Client: The target is an Ig-like domain of human macrophage colony-stimulating factor 1 receptor: AYLNLSSEQNLIQEVTVGEGLNLKVMVEAYPGLQGFNWTYLGPFSDHQPEPKLANATTKDTYRHTFTLSLPRLKPSEAGRYSFLARNPGGWRALTFELTLR

The starting nanobody is: QVQLQESGGGLVQAGGSLRLSCTYSGQFFIDPWIGWFRQAPGKERETVATIHPILMSKQYADAVKGRFTISRDNAKDTVYLEMNSLKPEDTAVYYCASFTNVIGGKKYYNWGQGTQVTVSS

Here is the predicted structure of the unmutated complex.
């Protein structure tokens, strides 16, 4: 089993309030994915930002691109965002950190 | 379908320590957060500490920072809450729960039965 997550973006990004941002994760998976999601890791425990979620999937069964969209960044939406995926080989995650300028 | 079993509650004097354990079994989660929550009489249930066992991310309520530590034993499917420097205001029923916290999704909780912690002054 194989599961690889990557991004062409820097995992640590300085961002500007009010601007748009898309976080993209490229996934190679064999066998195919059993599950995936985006989660927000902080800096708080009980509440999530409410970004618009946008996913794009390639036509290949084993290759996908997933996107999380933050079209107008709020200060409360800074912090850490993780994409998690799993297949029979286990879990993998890729974490972005967004810091305000 | 996750089963959660808490243990370790009891009566302790102020300044003392307790360790709570939460053993779980069942199906994989899409977003497998686990946490400790507490409810004192007449109050709403509140978050104490959470851990994401895949990401190893931990979060604590302000009231317990520096006194409580959440951890996971990878081999035993057990999450612990080490409670030190206990105060009478920590008195509550403590619940373990598994939950989802997916962006764009609803929170979904699976609760344990609770264990009483009583801190005498």
């Amino acid at each position: 089993a194989y599961l690889n997550l990557s991004s062409e973006q820097n995992l640590i990004q300085e961002v500007t309030v009010g601007e748009g941002l898309n976080l993209k994760v490229m996934v190679e998976a064999y066998p195919g994915l059993q599950g995936f999601n985006w989660t927000y890791l902080g800096p708080f425990s009980d509440h999530q930002p409410e970004p618009k979620l946008a996913n794009a999937t390639t036509k290949d069964t084993y290759r996908h691109t997933f996107t999380l969209s933050l079209p107008r960044l709020k200060p409360s939406e800074a912090g850490r965002y993780s994409f998690l995926a799993r297949n029979p080989g286990g879990w993998r995650a890729l974490t972005f950190e967004l810091t305000l300028r | 379908q996750v089963q959660l079993q808490e243990s370790g509650g009891g009566l302790v004097q102020a300044g003392g320590s307790l360790r709570l354990s939460c053993t779980y079994s069942g199906q994989f989660f899409i977003d497998p957060w686990i946490g400790w929550f507490r409810q004192a009489p007449g109050k709403e249930r509140e978050t104490v500490a959470t851990i994401h066992p895949i990401l190893m991310s931990k979060q604590y309520a302000d009231a317990v920072k520096g006194r409580f530590t959440i951890s996971r034993d990878n081999a035993k499917d057990t999450v612990y809450l080490e409670m030190n420097s206990l105060k009478p205001e920590d008195t509550a029923v403590y619940y373990c729960a598994s939950f989802t916290n997916v962006i764009g999704g609803k929170k979904y909780y699976n609760w344990g039965q609770g264990t009483q912690v009583t801190v005498s002054s």

Where does it sit?

Consultant: Mostly on target strands carrying Gly35 to Gly42, Leu68, Tyr81, Leu84 and Trp91, beside a loop with Asp46 and Gln48. All three CDRs take part, and nanobody numbering is simply sequential. The structures and binding effects, however plausible, are computed rather than measured.

Client: The first round is I30L, in CDR1. Ile30 rests on target Gly35 and Phe36.

Consultant: It is expected to bind about as well as the start, which remains the current lead. Leucine only grazes target Phe36, Asn37 and Trp91, so the original packing seems to matter little.

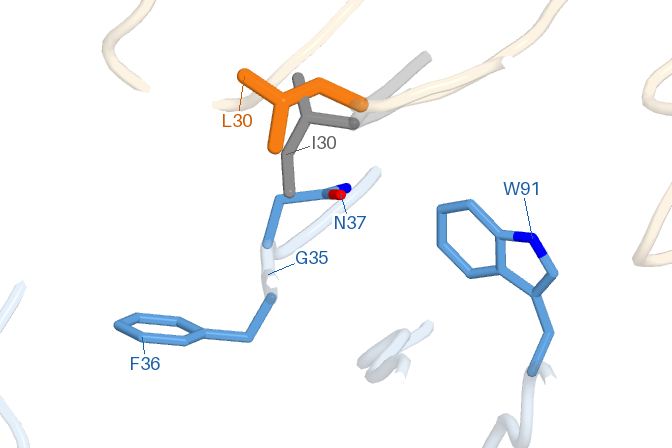
I30L near target Gly35, Phe36, Asn37 and Trp91, with the old side chain gray, the new one orange and target residues blue. These views use one predicted model apiece and draw its polar contacts as dashes; the discussion ignores those that don't recur across predictions.

Client: What about I30T with D31V? Its CDR1 neighbor Asp31 hydrogen-bonds to target Thr39.

Consultant: No real change in binding is predicted, so neither is kept. Thr30 brushes target Asn37 and Trp91, while Val31 trades the hydrogen bond for packing on Trp91. Losses and gains may cancel.

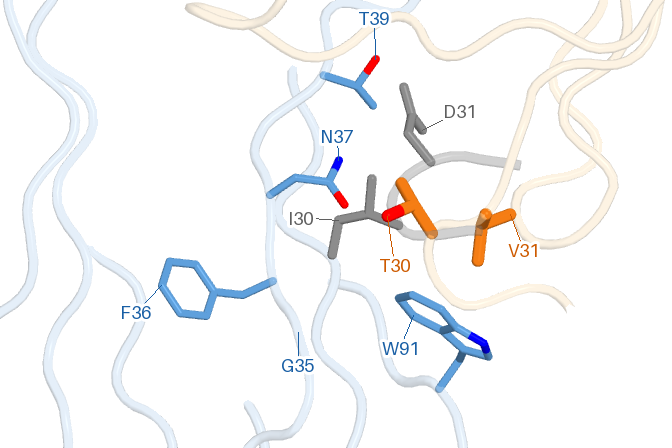
I30T and D31V with target Gly35, Phe36, Asn37, Thr39 and Trp91.

Client: And D31G alone, removing the side chain that bonds to target Thr39?

Consultant: This is expected to be a stronger binder and becomes the current lead. Gly31 hardly meets the target. Binder Trp33 now packs on target Thr39, while binder Asn101 loses its backbone bond there. Shedding a charged group that is costly to strip of water, or freeing the backbone, may help the loop settle.

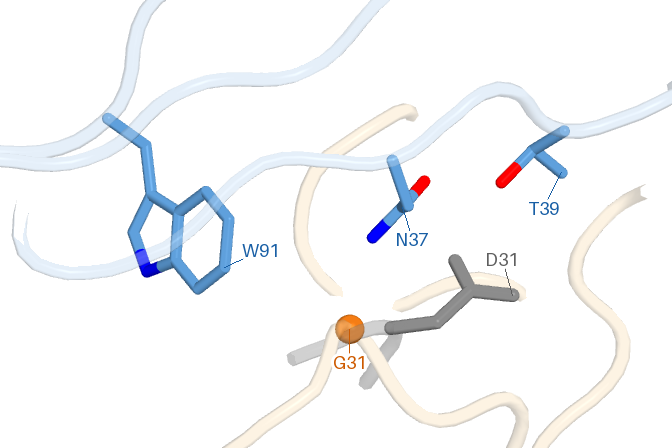
D31G with target Asn37, Thr39 and Trp91.

Client: Next is P32G. This CDR1 proline has no lasting contact with the target.

Consultant: Again a stronger binder is expected, and the current lead now carries both glycines. Gly32 makes no steady contact either, but binder Ile30 replaces Ile54 on target Leu84, and binder Ser57 packs on target Leu41. Removing proline's rigid ring probably lets neighboring residues find a better fit.

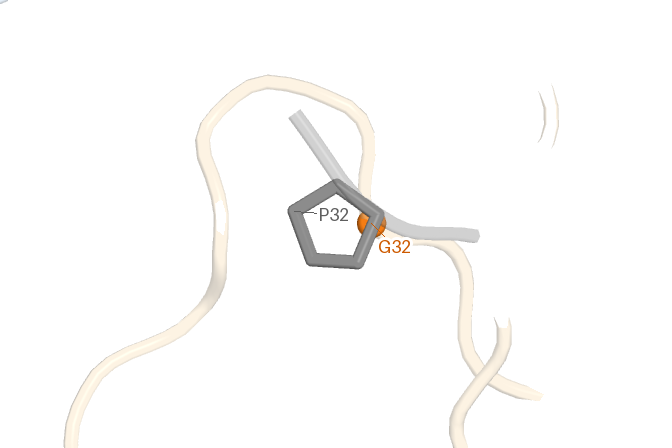
P32G, with no target residue close enough to be drawn.

Client: In CDR3, V102L with G104A? Val102 packs on target Asn37 and bonds through its backbone to Gln48, which Gly104 just reaches.

Consultant: The pair is expected to be a much weaker binder. Leu102 keeps the packing but loses the bond, and Ala104 grazes target Lys52. Added bulk may misalign the loop, though either substitution could be responsible.

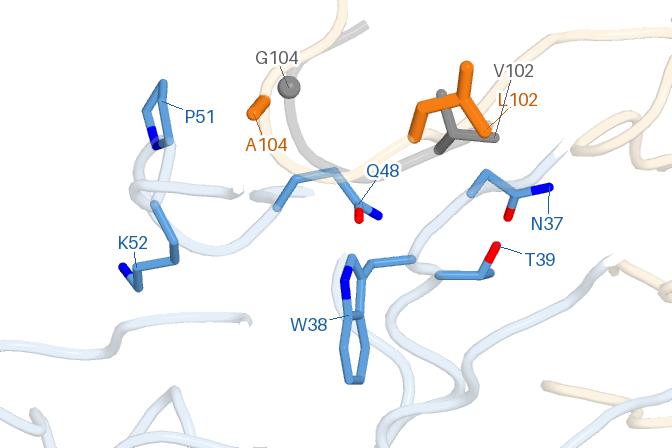
V102L and G104A with target Asn37, Trp38, Gln48 and Lys52.

Client: How does I103N fare? Ile103, in CDR3, forms a backbone-to-backbone hydrogen bond with target Trp38 and packs against Trp38, Thr39, Tyr40, Leu68 and Tyr81.

Consultant: Expect a far weaker binder. The nanobody shifts, Asn103 finds no stable partner, and binder Val102 loses its contacts too. A polar amide is probably a poor filler for this largely hydrophobic pocket.

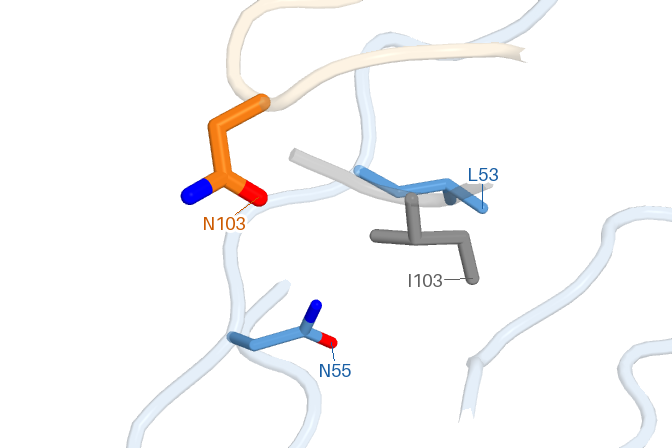
I103N near target Leu53 and Asn55, with the old binder laid onto the new pose.

Client: Would I103R work in that same pocket?

Consultant: It too is expected to be a much weaker binder. The pose moves, Arg103 holds no contact, and binder Gln59 loses its bond to the backbone of target Leu41. Burying a charge among those rings is likely too costly.

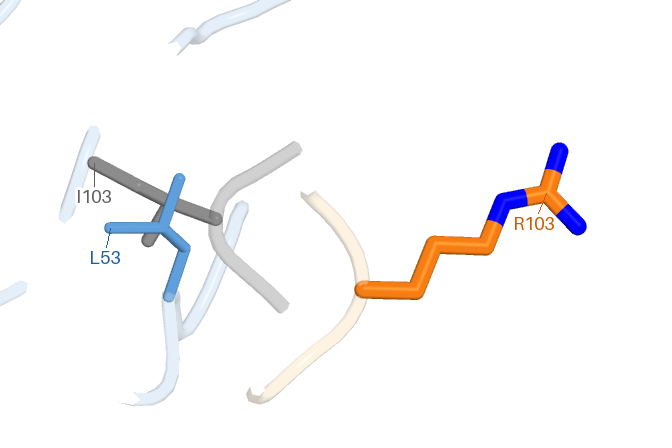
I103R near target Leu53, with the old binder laid onto the new pose.

Client: Then G31P with G105T. Gly31 lightly touches target Asn37, and Gly105, in CDR3, does the same with Gln48.

Consultant: Together they are expected to make a far weaker binder. Pro31 packs on target Trp91 and Thr105 gains a backbone bond to Gln48, but binder Ile30 leaves target Leu84 and Ala85, and binder Trp33 leaves Thr39. Restricting either loop could outweigh the new contacts.

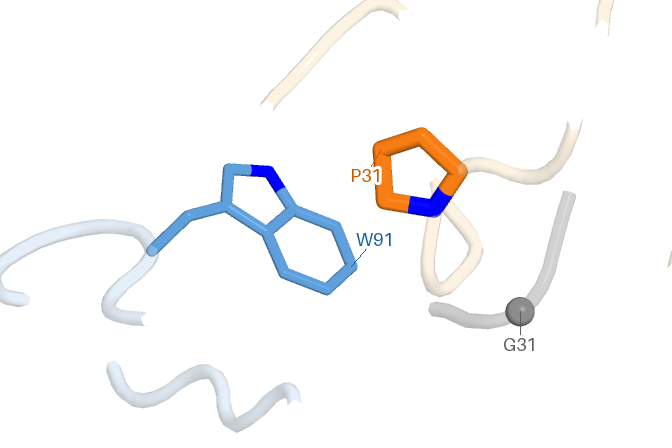
G31P near target Trp91, with the old binder laid onto the new pose.

Client: What of V102S, at the valine touching target Asn37 and Gln48?

Consultant: Predicted binding is essentially level with the current lead, which stays. Serine packs on target Asn37 and hydrogen-bonds to it, perhaps offsetting the lost Gln48 bond. A small polar side chain seems acceptable here.

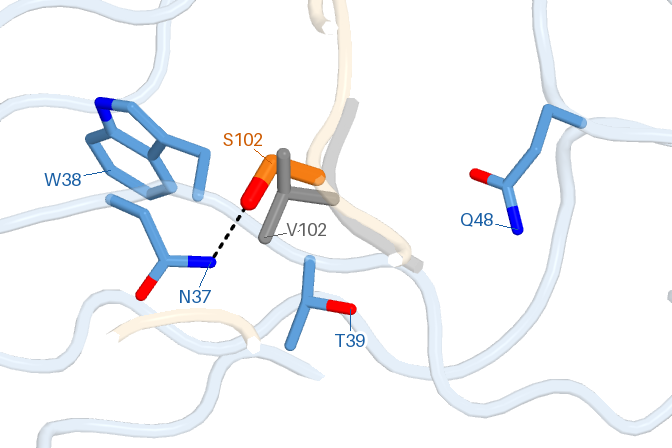
V102S with target Asn37, Trp38, Thr39 and Gln48.

Client: Now I103M with G104I, changing the pocket isoleucine and the glycine near target Gln48.

Consultant: A much weaker binder is expected. Met103 keeps target Tyr40 and Tyr81 but swings toward Pro49 and Lys52, pairing its backbone with Lys52 instead of Trp38. Ile104 takes over contact with target Trp38 and Leu68. The loop appears to slip out of register, so hydrophobicity alone may not suffice.

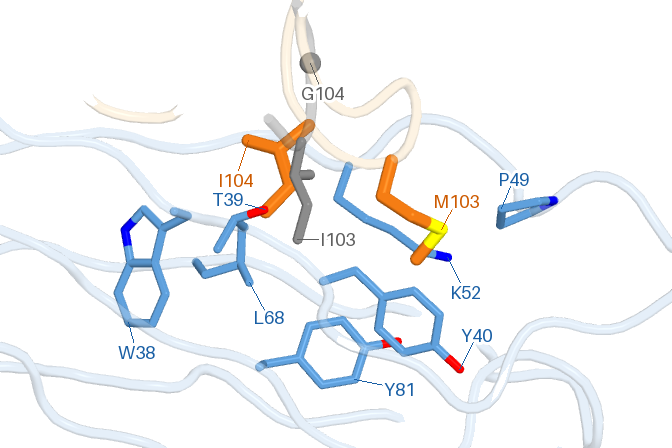
I103M and G104I with target Trp38, Tyr40, Pro49, Lys52, Leu68 and Tyr81.

Client: And I30S? In the current lead, Ile30 packs on target Gly35, Leu84, Ala85 and Trp91, with a backbone bond to Asn37.

Consultant: It is expected to be neither stronger nor weaker, and is not adopted. Serine hydrogen-bonds to target Asn37 and still rests on Trp91. This position apparently accepts polar contact in place of broader packing.

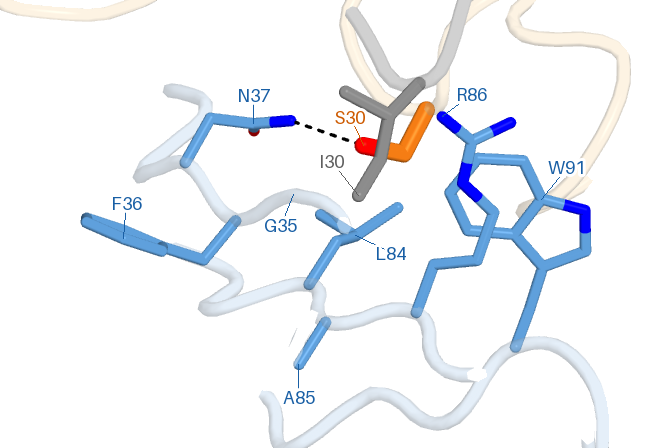
I30S with target Gly35, Asn37, Leu84, Ala85 and Trp91.

Client: What does I103F do in the pocket around target Trp38?

Consultant: The expectation is a weaker binder, though the drop is smaller than with asparagine or arginine. Phenylalanine preserves the backbone bond and pocket contacts, and adds target Pro49 and Pro51, while binder Trp33 loses target Thr39. The chemistry suits, but the larger ring may strain the fit.

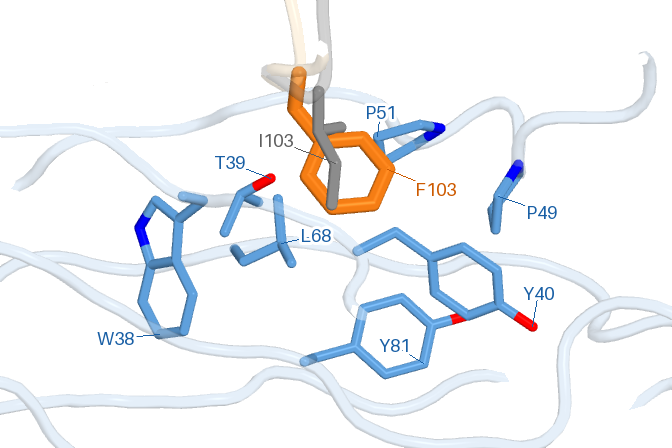
I103F with target Trp38, Tyr40, Pro49, Pro51, Leu68 and Tyr81.

Client: This round pairs I103M, in that pocket, with L55M. Leu55, in CDR2, lies on target Leu41 and Leu84.

Consultant: That design is expected to be a far weaker binder. It cannot be placed reliably, so its contacts offer no explanation. Flexible methionines might hold both hydrophobic patches poorly, but their effects cannot be separated.

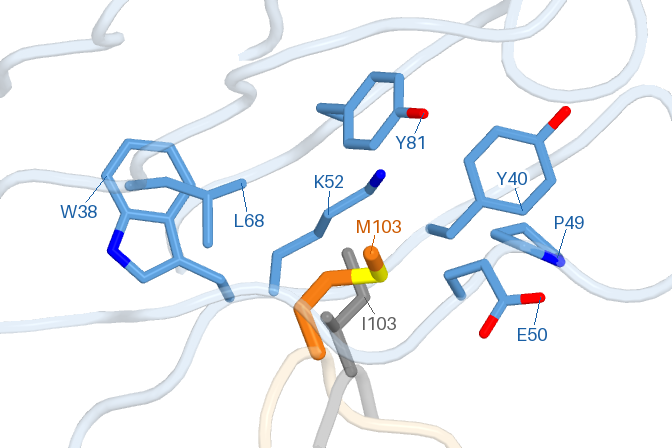
I103M with target Trp38, Tyr40, Lys52, Leu68 and Tyr81.

Client: How about F29Y with G104L? Phe29, in CDR1, skims target Trp91, and Gly104 skims Gln48.

Consultant: Here a weaker binder is expected. Tyr29 remains peripheral, Leu104 packs on target Pro51 and Leu53, and binder Val102 loses its bond to target Gln48. Every design enlarging position 104 loses that bond, which hints that glycine suits the loop, although each carries a second substitution.

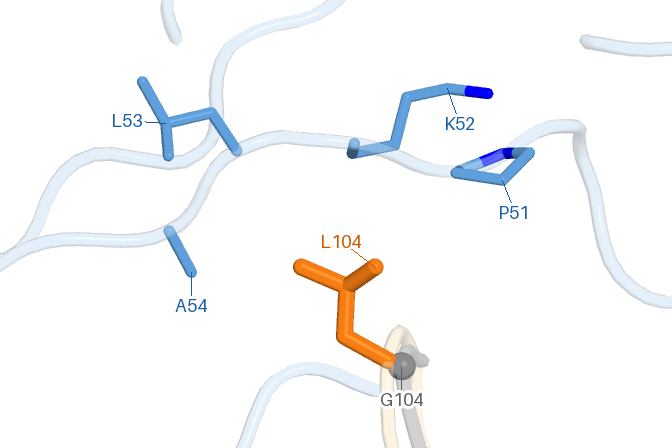
G104L with target Pro51, Lys52, Leu53 and Ala54.

Client: And F29L with W33L? Phe29 has that faint contact with target Trp91, while Trp33, also in CDR1, covers Thr39 and Leu41.

Consultant: This is also expected to be a weaker binder. Leu29 makes no steady contact and Leu33 scarcely reaches the target. Binder Leu55 and Ser57 leave target Leu41, and binder Glu44 approaches the similarly charged target Asp46. Losing tryptophan's broad face is a plausible cause, but it is not isolated.

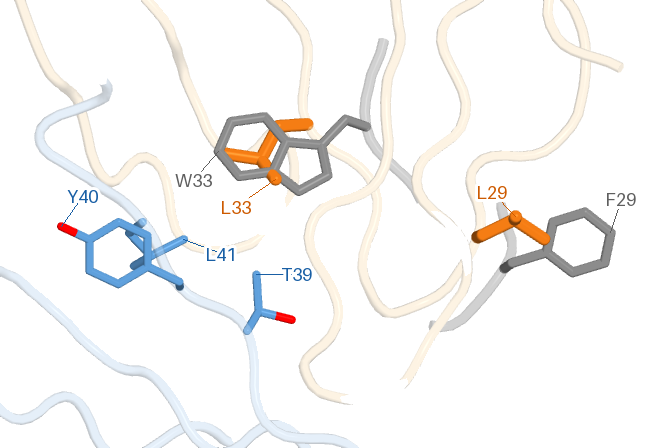
W33L and F29L with target Thr39, Tyr40 and Leu41.

Client: Consider H52Q with N101W. His52, in CDR2, lightly contacts target Thr39 and Leu84, and Asn101, in CDR3, brushes Thr39.

Consultant: The result is expected to be a much weaker binder. Gln52 just reaches target Leu84, and Trp101 packs on Gln48 and Pro51. The pose shifts, and binder Ile103 loses its backbone bond to target Trp38. The bulky ring may displace CDR3, though H52Q could contribute.

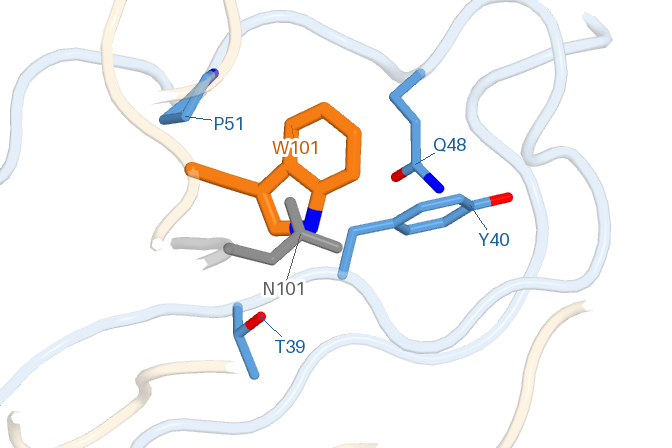
N101W with target Thr39, Tyr40, Gln48 and Pro51.

Client: What about W33Y with G105N? Trp33 lies across target Thr39 and Leu41, and Gly105 is at the edge of Gln48.

Consultant: They are expected to yield a far weaker binder. Tyr33 keeps target Thr39 and bonds to the Tyr40 backbone, while Asn105 gains a backbone bond to Gln48. However, both Tyr33 and binder Ser57 lack packing on target Leu41. New hydrogen bonds may not repay that loss or the cost of replacing glycine.

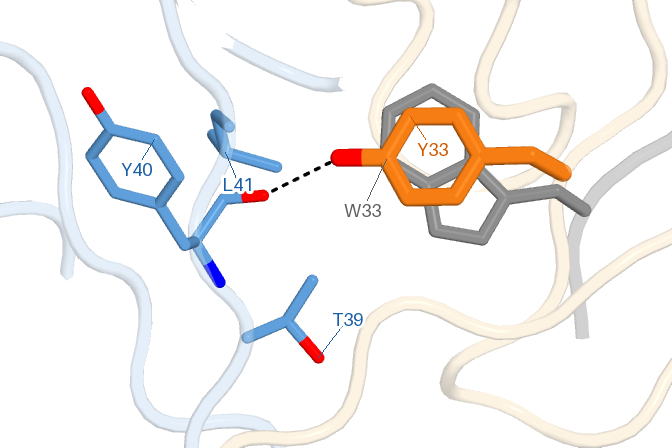
W33Y with target Thr39, Tyr40 and Leu41.

Client: Next, I30L with K107R. Ile30 still touches target Gly35, Asn37, Leu84, Ala85 and Trp91. Lys107, in CDR3, has no steady contact in the current lead.

Consultant: This is expected to be a stronger binder, so both substitutions enter the current lead. Leu30 exchanges target Trp91 for Phe36, and Arg107 grazes target Asp46 and Gln48, though binder Val102 loses its Gln48 bond. Leucine may fit the altered CDR1 better, or arginine may favor the nearby negative charge. I30L alone changes little in the starting design, but that loop lacks the two new glycines, so the credit stays unassigned.

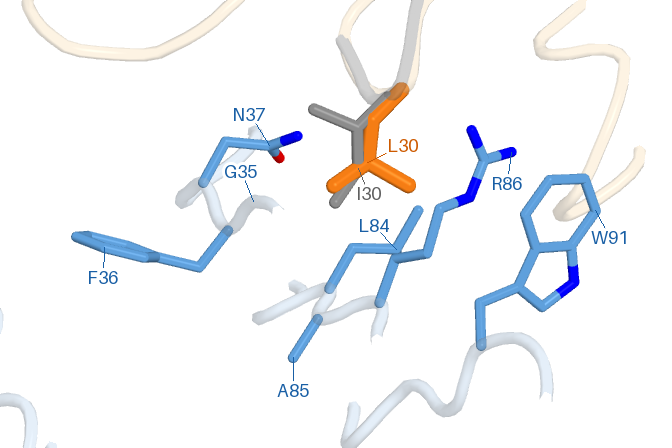
I30L with target Gly35, Phe36, Asn37, Leu84 and Ala85.

Client: And H52K? His52 sits just within reach of target Thr39, Leu41 and Leu84.

Consultant: A much weaker binder is expected, with no dependable placement on the target. Contacts therefore cannot explain it, but a long, charged side chain may be unwelcome beside those leucines.

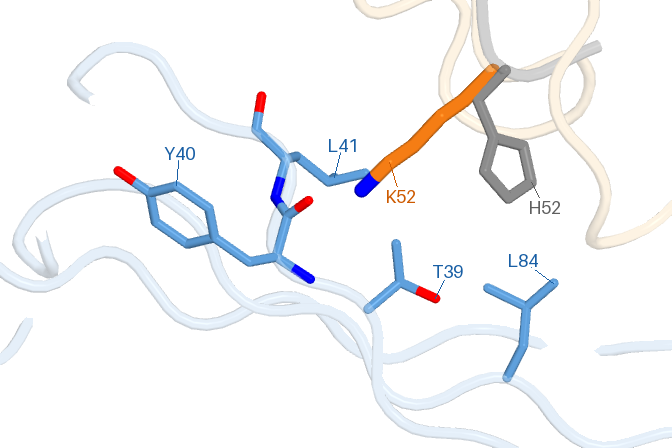
H52K with target Thr39, Tyr40, Leu41 and Leu84, with the variant laid onto the earlier design's pose.

Client: Which design comes out best overall?

Consultant: The one carrying I30L, D31G, P32G and K107R. It is expected to be a much stronger binder than the start, with a moderately confident interface. Its sequence is: QVQLQESGGGLVQAGGSLRLSCTYSGQFFLGGWIGWFRQAPGKERETVATIHPILMSKQYADAVKGRFTISRDNAKDTVYLEMNSLKPEDTAVYYCASFTNVIGGKRYYNWGQGTQVTVSS

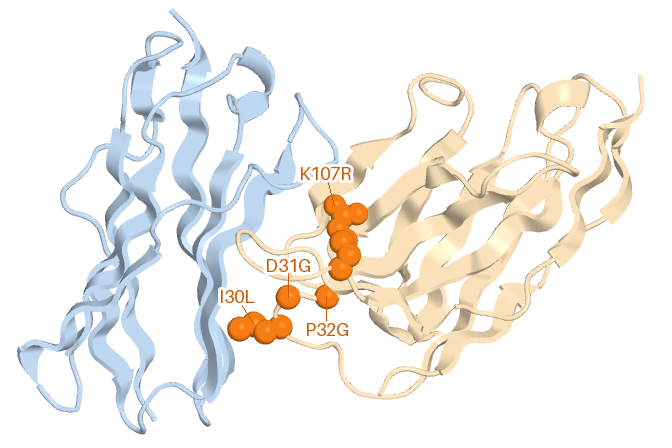
The whole final complex, with the target pale blue, the binder pale orange and side chains differing from the start as orange spheres.

Client: So what does this target want from a binder?

Consultant: The predictions favor isoleucine at binder position 103, seated among target Trp38, Leu68 and Tyr81 with its backbone paired to Trp38. They favor covering target Leu41 and Leu84 with hydrophobic side chains, here binder Trp33, Leu55 and Leu30, while binder Gln59 bonds to the Leu41 backbone. Glycines suit binder positions 31 and 32, apparently by letting their neighbors fit. Positions 30 and 102 tolerate serine, and arginine at 107 may help.

They disfavor polar, charged or bulkier replacements at binder position 103, and lysine at 52. Less certainly, since the substitutions come in pairs, they argue against shrinking Trp33, adding bulk at 101, or replacing Gly104 and Gly105. Extra contacts offer little predicted benefit when they disturb that core packing.